The target was a YchJ-like middle NTF2-like domain-containing protein from Myxococcota, possibly represented here by a single domain. Its site comprised the N-terminal helical region and neighboring strands and loops.

Target sequence: MMRSRYCAYALGLVDYILDTTHPDNAEARPDRAAWAREVAAFSQATRFVGLEVRSSAVHEAEGWGEVEFRARLLRDGEDLSFAERSRFERAGDDSRWVYHSGEMLPD

Starting 93-residue minibinder: SLVIPLEVKSKDDFKKAFNDLLGLILSNKAYPDSPAYFDPEYLQDPEVGIIPIYIAEENDYGVEVDYDEIDLDEIEEVVKPYITGIRFEYRNN

All structures and all gains or losses in binding were computed, and none was checked by experiment. Each design was made from, and compared with, the best so far, termed the incumbent. Mutated residues belong to the binder, and their contact partners to the target.

## Design 1

The mutation p.Pro35Asp replaced a loop proline that had no stable target contact. It was predicted to be advantageous and was carried forward. Asp35 hydrogen-bonded to the backbone of target Met1, Arg3 and Ser4, and to the Ser4 side chain. The carboxylate probably capped the start of the target helix, where exposed amides and the helix dipole suit a negative charge.

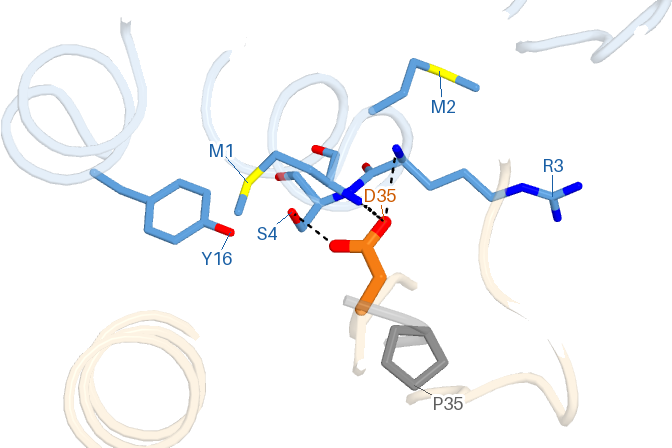
p.Pro35Asp beside target Met1 to Ser4, with the old side chain gray, the new one orange and target residues blue. These views use one predicted model apiece and draw its polar contacts as dashes; the text follows the consensus of the predictions, so the two can differ.

## Design 2

In p.Ser27Arg + p.Asp35Ile, the first helix lost a serine that grazed target Arg96, and the loop lost its capping aspartate. Predicted affinity was much lower. Arg27 found no lasting partner, and Ile35 only brushed Met1, Arg3 and Ser4. Loss of the cap was a plausible cause, although the mutations were not separated here.

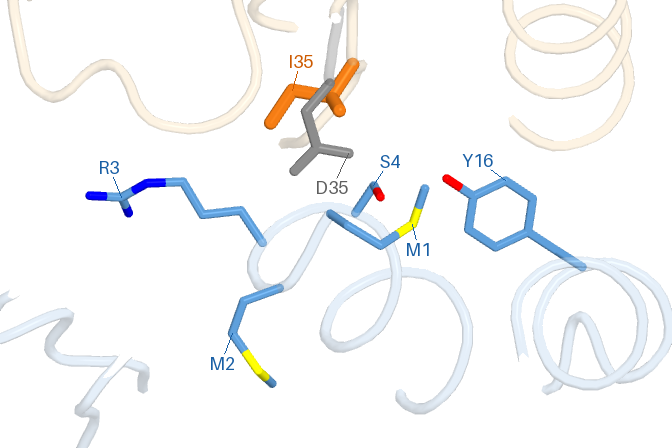
p.Asp35Ile with target Met1 to Ser4 and Tyr16.

## Design 3

Alone, p.Asp35Ile removed the same hydrogen bonds to target Met1, Arg3 and Ser4. The calculation strongly disfavored it. Ile35 merely rested against Ser4. This mutation therefore sufficed for a large penalty, presumably because a hydrocarbon side chain cannot satisfy backbone amides.

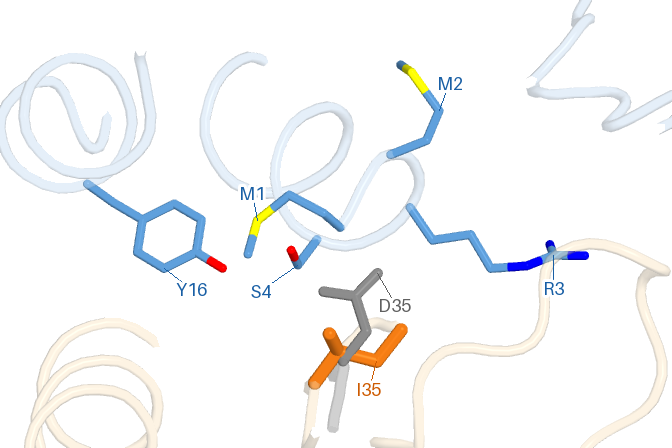
p.Asp35Ile near target Met1, Arg3 and Ser4.

## Design 4

The loop proline replaced in p.Pro32Met lay in light contact with target Arg90 and Asp94 to Trp97. The change was predicted to be tolerated, and the incumbent stood. Met32 lay against Arg96, but nonpolar contact with this flexible, charged residue apparently added little.

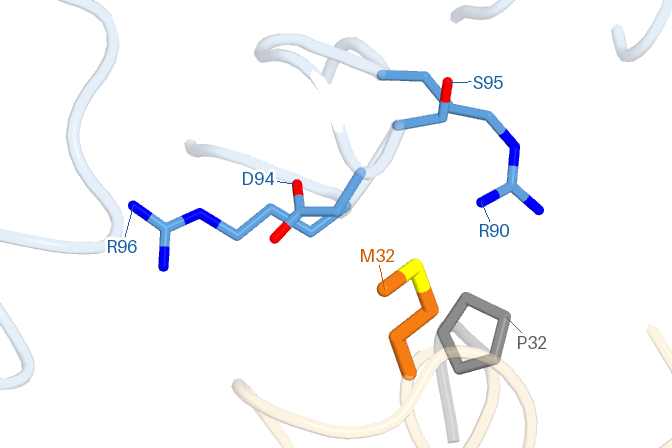
p.Pro32Met beside target Arg90 and Asp94 to Arg96.

## Design 5

In the second helix, p.Gln44Leu altered a residue that leaned on target Arg47. Predicted affinity was essentially unchanged. Leu44 only skimmed Arg47 and Val49, suggesting that the glutamine contributed little and that leucine found no pocket.

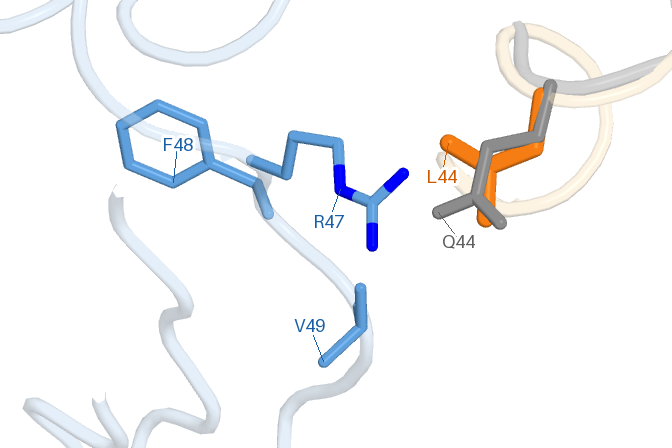
p.Gln44Leu opposite target Arg47, Phe48 and Val49.

## Design 6

The mutation p.Leu22Gln changed a first-helix leucine that sat against target Tyr16. It was predicted to impair binding. Gln22 retained that contact and hydrogen-bonded to the Ser4 backbone, while binder Asp35 lost its bonds to the backbone of target Arg3 and Ser4. A polar group here may have disturbed the cap and suited the aromatic ring less well.

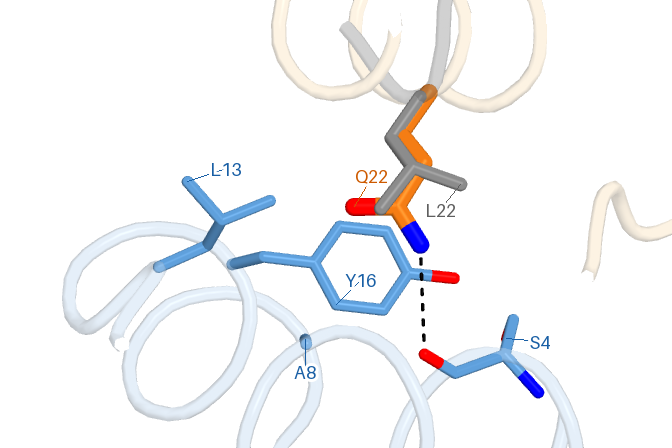
p.Leu22Gln among target Ser4, Ala8, Leu13 and Tyr16.

## Design 7

The pair p.Ser27Asn + p.Phe38Tyr altered the serine near target Arg96 and a loop phenylalanine covering Cys7 and Leu11. The calculation disfavored the combination. Asn27 remained marginal, while Tyr38 kept both contacts and hydrogen-bonded to the Cys7 backbone. Binder Leu26 lost contact with target Tyr16. Burying a hydroxyl may have cost more than its bond returned, but neither mutation was isolated.

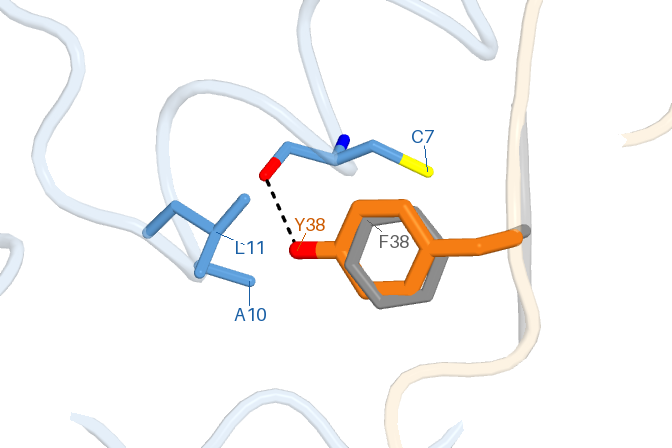
p.Phe38Tyr with target Cys7, Ala10 and Leu11.

## Design 8

With p.Ile25Arg, a charge replaced a first-helix residue that made no persistent target contact. This was predicted to be severely damaging, and no reliable binding arrangement emerged. Contacts could not explain the result; the isoleucine may have supported the binder's own fold.

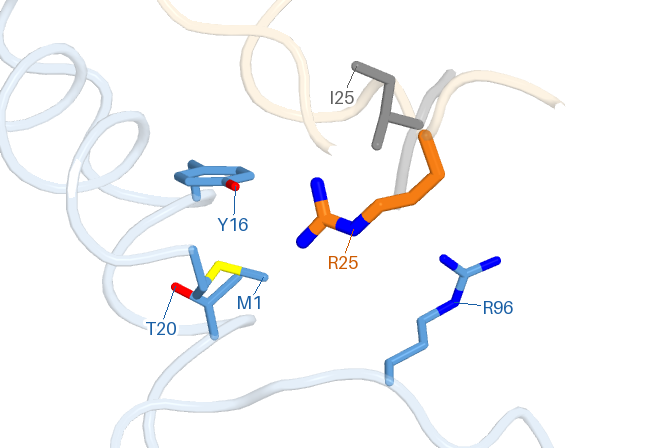
p.Ile25Arg overlaid on the incumbent's pose, with target Met1, Tyr16, Thr20 and Arg96.

## Design 9

In p.Ile25Arg + p.Gln44Ser, the same arginine accompanied shortening of the glutamine next to target Arg47. Predicted affinity again fell steeply, and the binder could not be placed with confidence. Since Arg25 alone had done as much, the serine's effect remained unknown beyond its failure to compensate.

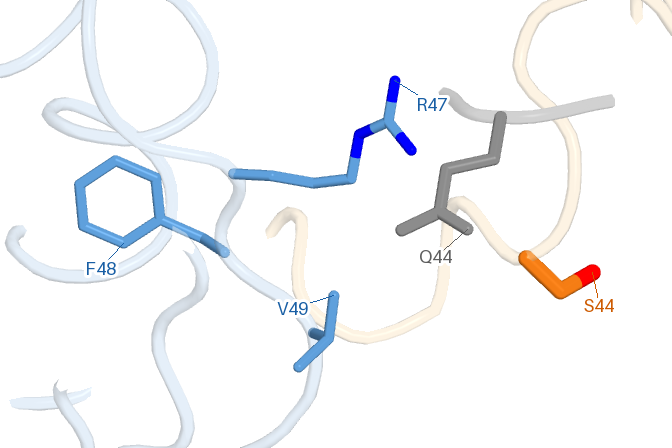
p.Gln44Ser overlaid on the incumbent's pose, with target Arg47 to Val49.

## Design 10

Two regions changed in p.Phe18Leu + p.Asp60Gln. Phe18, in the first helix, covered target Cys7 and Leu11; Asp60, in a loop, bonded to the Met2 and Arg3 backbone and formed a salt bridge with Arg3. The pair was predicted to impair binding greatly. Leu18 touched Leu11 and Leu13 but not Cys7, while Gln60 bonded to the Met1 and Met2 backbone and lost Arg3. Reduced hydrophobic cover, the missing charge, or both could have been responsible.

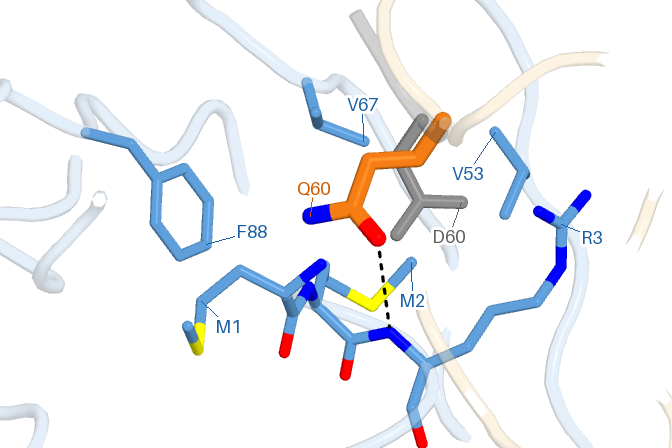
p.Asp60Gln with target Met1 to Arg3, Val53, Val67 and Phe88.

## Design 11

The mutation p.Tyr37Phe removed the hydroxyl from a loop residue that lay against target Arg3 and hydrogen-bonded to it. The calculation was indifferent, leaving the incumbent in place. Phe37 preserved the packing, so the hydrogen bond appeared dispensable.

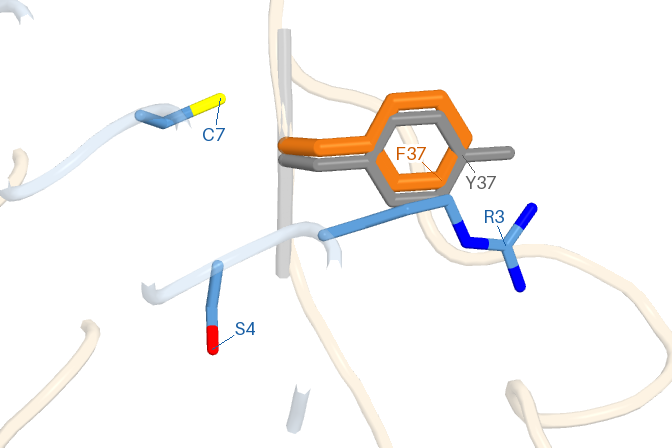
p.Tyr37Phe beside target Arg3, Ser4 and Cys7.

## Design 12

The combination p.Phe38Val + p.Gln44Lys replaced the ring over target Cys7 and Leu11 and the glutamine beside Arg47. Predicted affinity was lower. Val38 scarcely reached Cys7 and lost Leu11, whereas Lys44 touched Arg47 and Val49. Valine was probably too small for the hydrophobic patch, although lysine near an arginine may also have contributed.

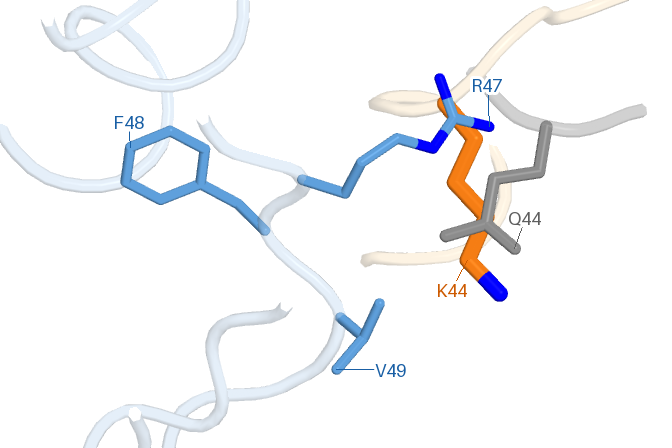
p.Gln44Lys opposite target Arg47 to Val49.

## Design 13

In p.Leu22Lys + p.Asp35Glu, the leucine on target Tyr16 became charged and the acid capping Met1, Arg3 and Ser4 was lengthened. The calculation heavily disfavored this design. Lys22 still touched Tyr16, and Glu35 kept the backbone bonds but lost the bond to the Ser4 side chain. Given the result with Gln22, a charge at this hydrophobic position was the likelier cause, though unproven.

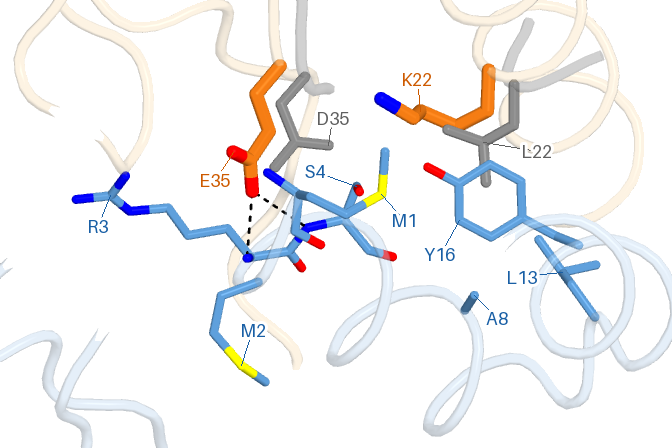
p.Leu22Lys + p.Asp35Glu with target Met1 to Ser4, Ala8, Leu13 and Tyr16.

## Design 14

The mutation p.Asp60Leu removed the carboxylate that engaged the target's Met2 and Arg3 backbone and the Arg3 charge. It was predicted to be highly damaging. The binder adopted a different pose, in which Leu60 had no stable partner. The aspartate thus seemed to anchor the binder at the target's N-terminus.

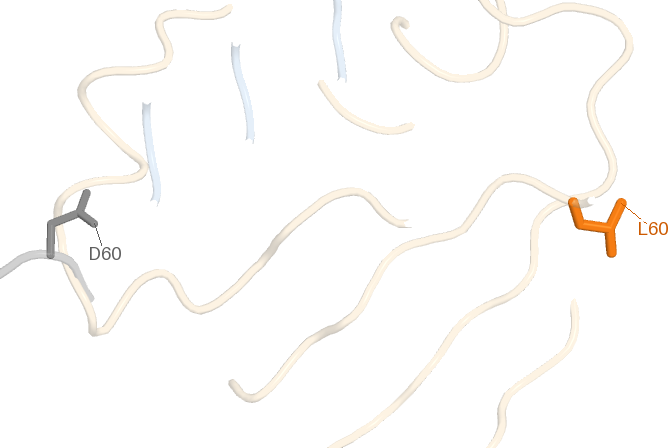
p.Asp60Leu with the incumbent laid onto the variant's pose and no target residues drawn.

## Design 15

Two loop residues changed in p.Pro32Arg + p.Tyr61Phe: the proline skirting target Arg90 and Asp94 to Trp97, and the tyrosine against Val58, Val67, Phe88 and Trp97. The pair was predicted to improve binding and became the incumbent. Arg32 bonded to the Asp94 backbone and lay against Asp94 and Arg96, despite approaching the like-charged Arg90. Phe61 kept the tyrosine's contacts and added Gly65 and Glu66. The new bond or a better fit of the less polar ring may have helped, but neither mutation could be credited alone.

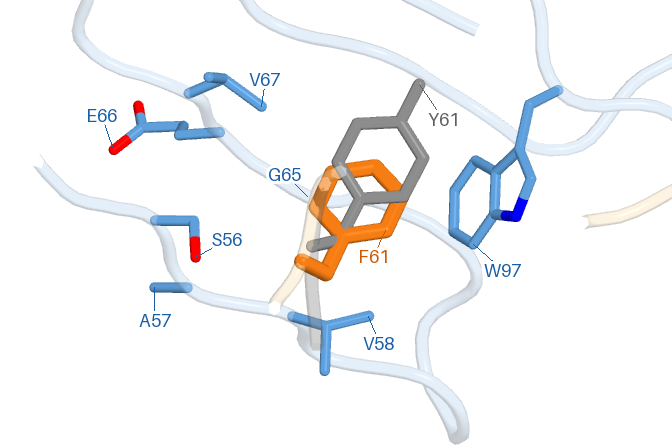
p.Tyr61Phe among target Ser56 to Val58, Gly65 to Val67 and Trp97.

## Design 16

With p.Phe38Gln, an amide replaced the ring covering target Cys7 and Leu11. Predicted affinity dropped sharply, and the model settled on no dependable pose. Consistent with the Tyr38 and Val38 designs, this position appeared to need a large, wholly nonpolar side chain.

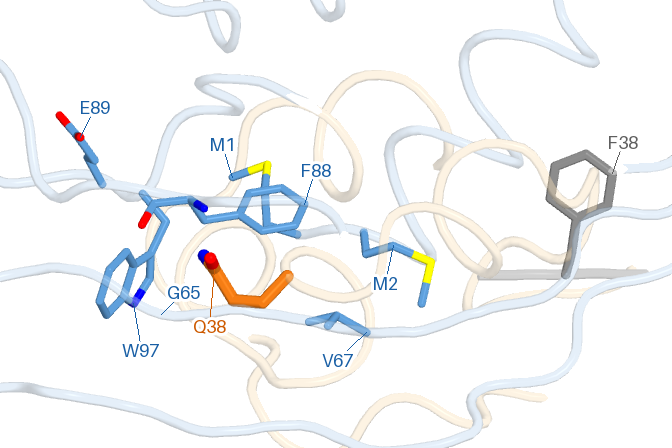
p.Phe38Gln overlaid on the incumbent's pose, with target Met1, Met2, Gly65, Val67, Phe88 and Trp97.

## Design 17

The mutation p.Asp35Glu lengthened the capping residue, which bonded to target Met1, Arg3 and Ser4 and by now also formed a salt bridge with Arg3. It was predicted to be tolerated, without displacing the incumbent. Glu35 retained the backbone bonds and salt bridge, gaining the Met2 backbone but losing the bond to the Ser4 side chain. The carboxylate seemed to matter more than chain length. This also pointed toward Lys22 in design 13, although the backgrounds differed.

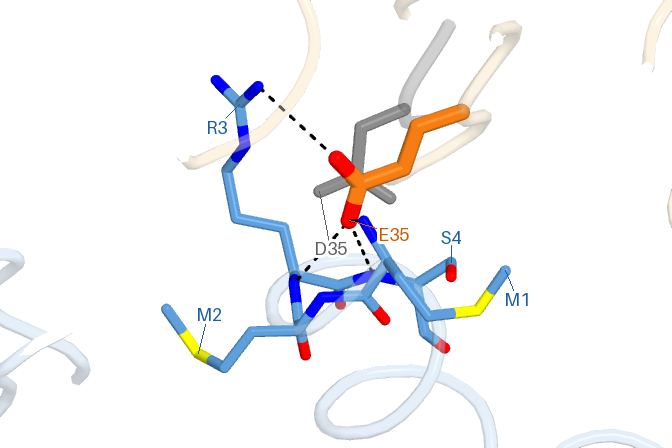
p.Asp35Glu beside target Met1 to Ser4.

## The resulting interface

The best overall was design 15, carrying p.Pro32Arg + p.Pro35Asp + p.Tyr61Phe. Its interface was modelled with confidence, and its predicted affinity exceeded that of the starting binder.

Final sequence: SLVIPLEVKSKDDFKKAFNDLLGLILSNKAYRDSDAYFDPEYLQDPEVGIIPIYIAEENDFGVEVDYDEIDLDEIEEVVKPYITGIRFEYRNN

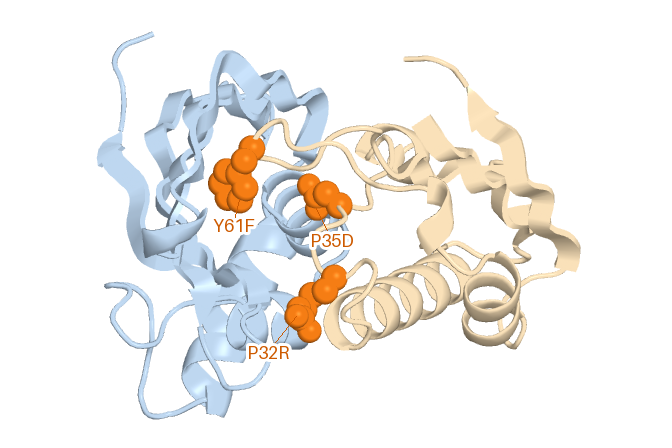
The final complex, with the target pale blue, the binder pale orange and side chains differing from the start as orange spheres.

The predictions favored two carboxylates at the target's N-terminus: aspartate or glutamate at binder position 35 and aspartate at 60, both engaging backbone amides and target Arg3. They also favored nonpolar cover of target Cys7, Leu11 and Tyr16, supplied by binder Phe38, Leu22 and, on weaker evidence, Phe18. Binder Phe61 on the target's hydrophobic strands and Arg32 beside target Asp94 were favored as a pair. Binder position 37 accepted either tyrosine or phenylalanine, and position 44 glutamine or leucine. The calculations argued against hydrophobic replacements for either acid, polar residues at 22 or 38, probably small ones at 38, and arginine at 25, even though the original isoleucine had no steady contact with the target.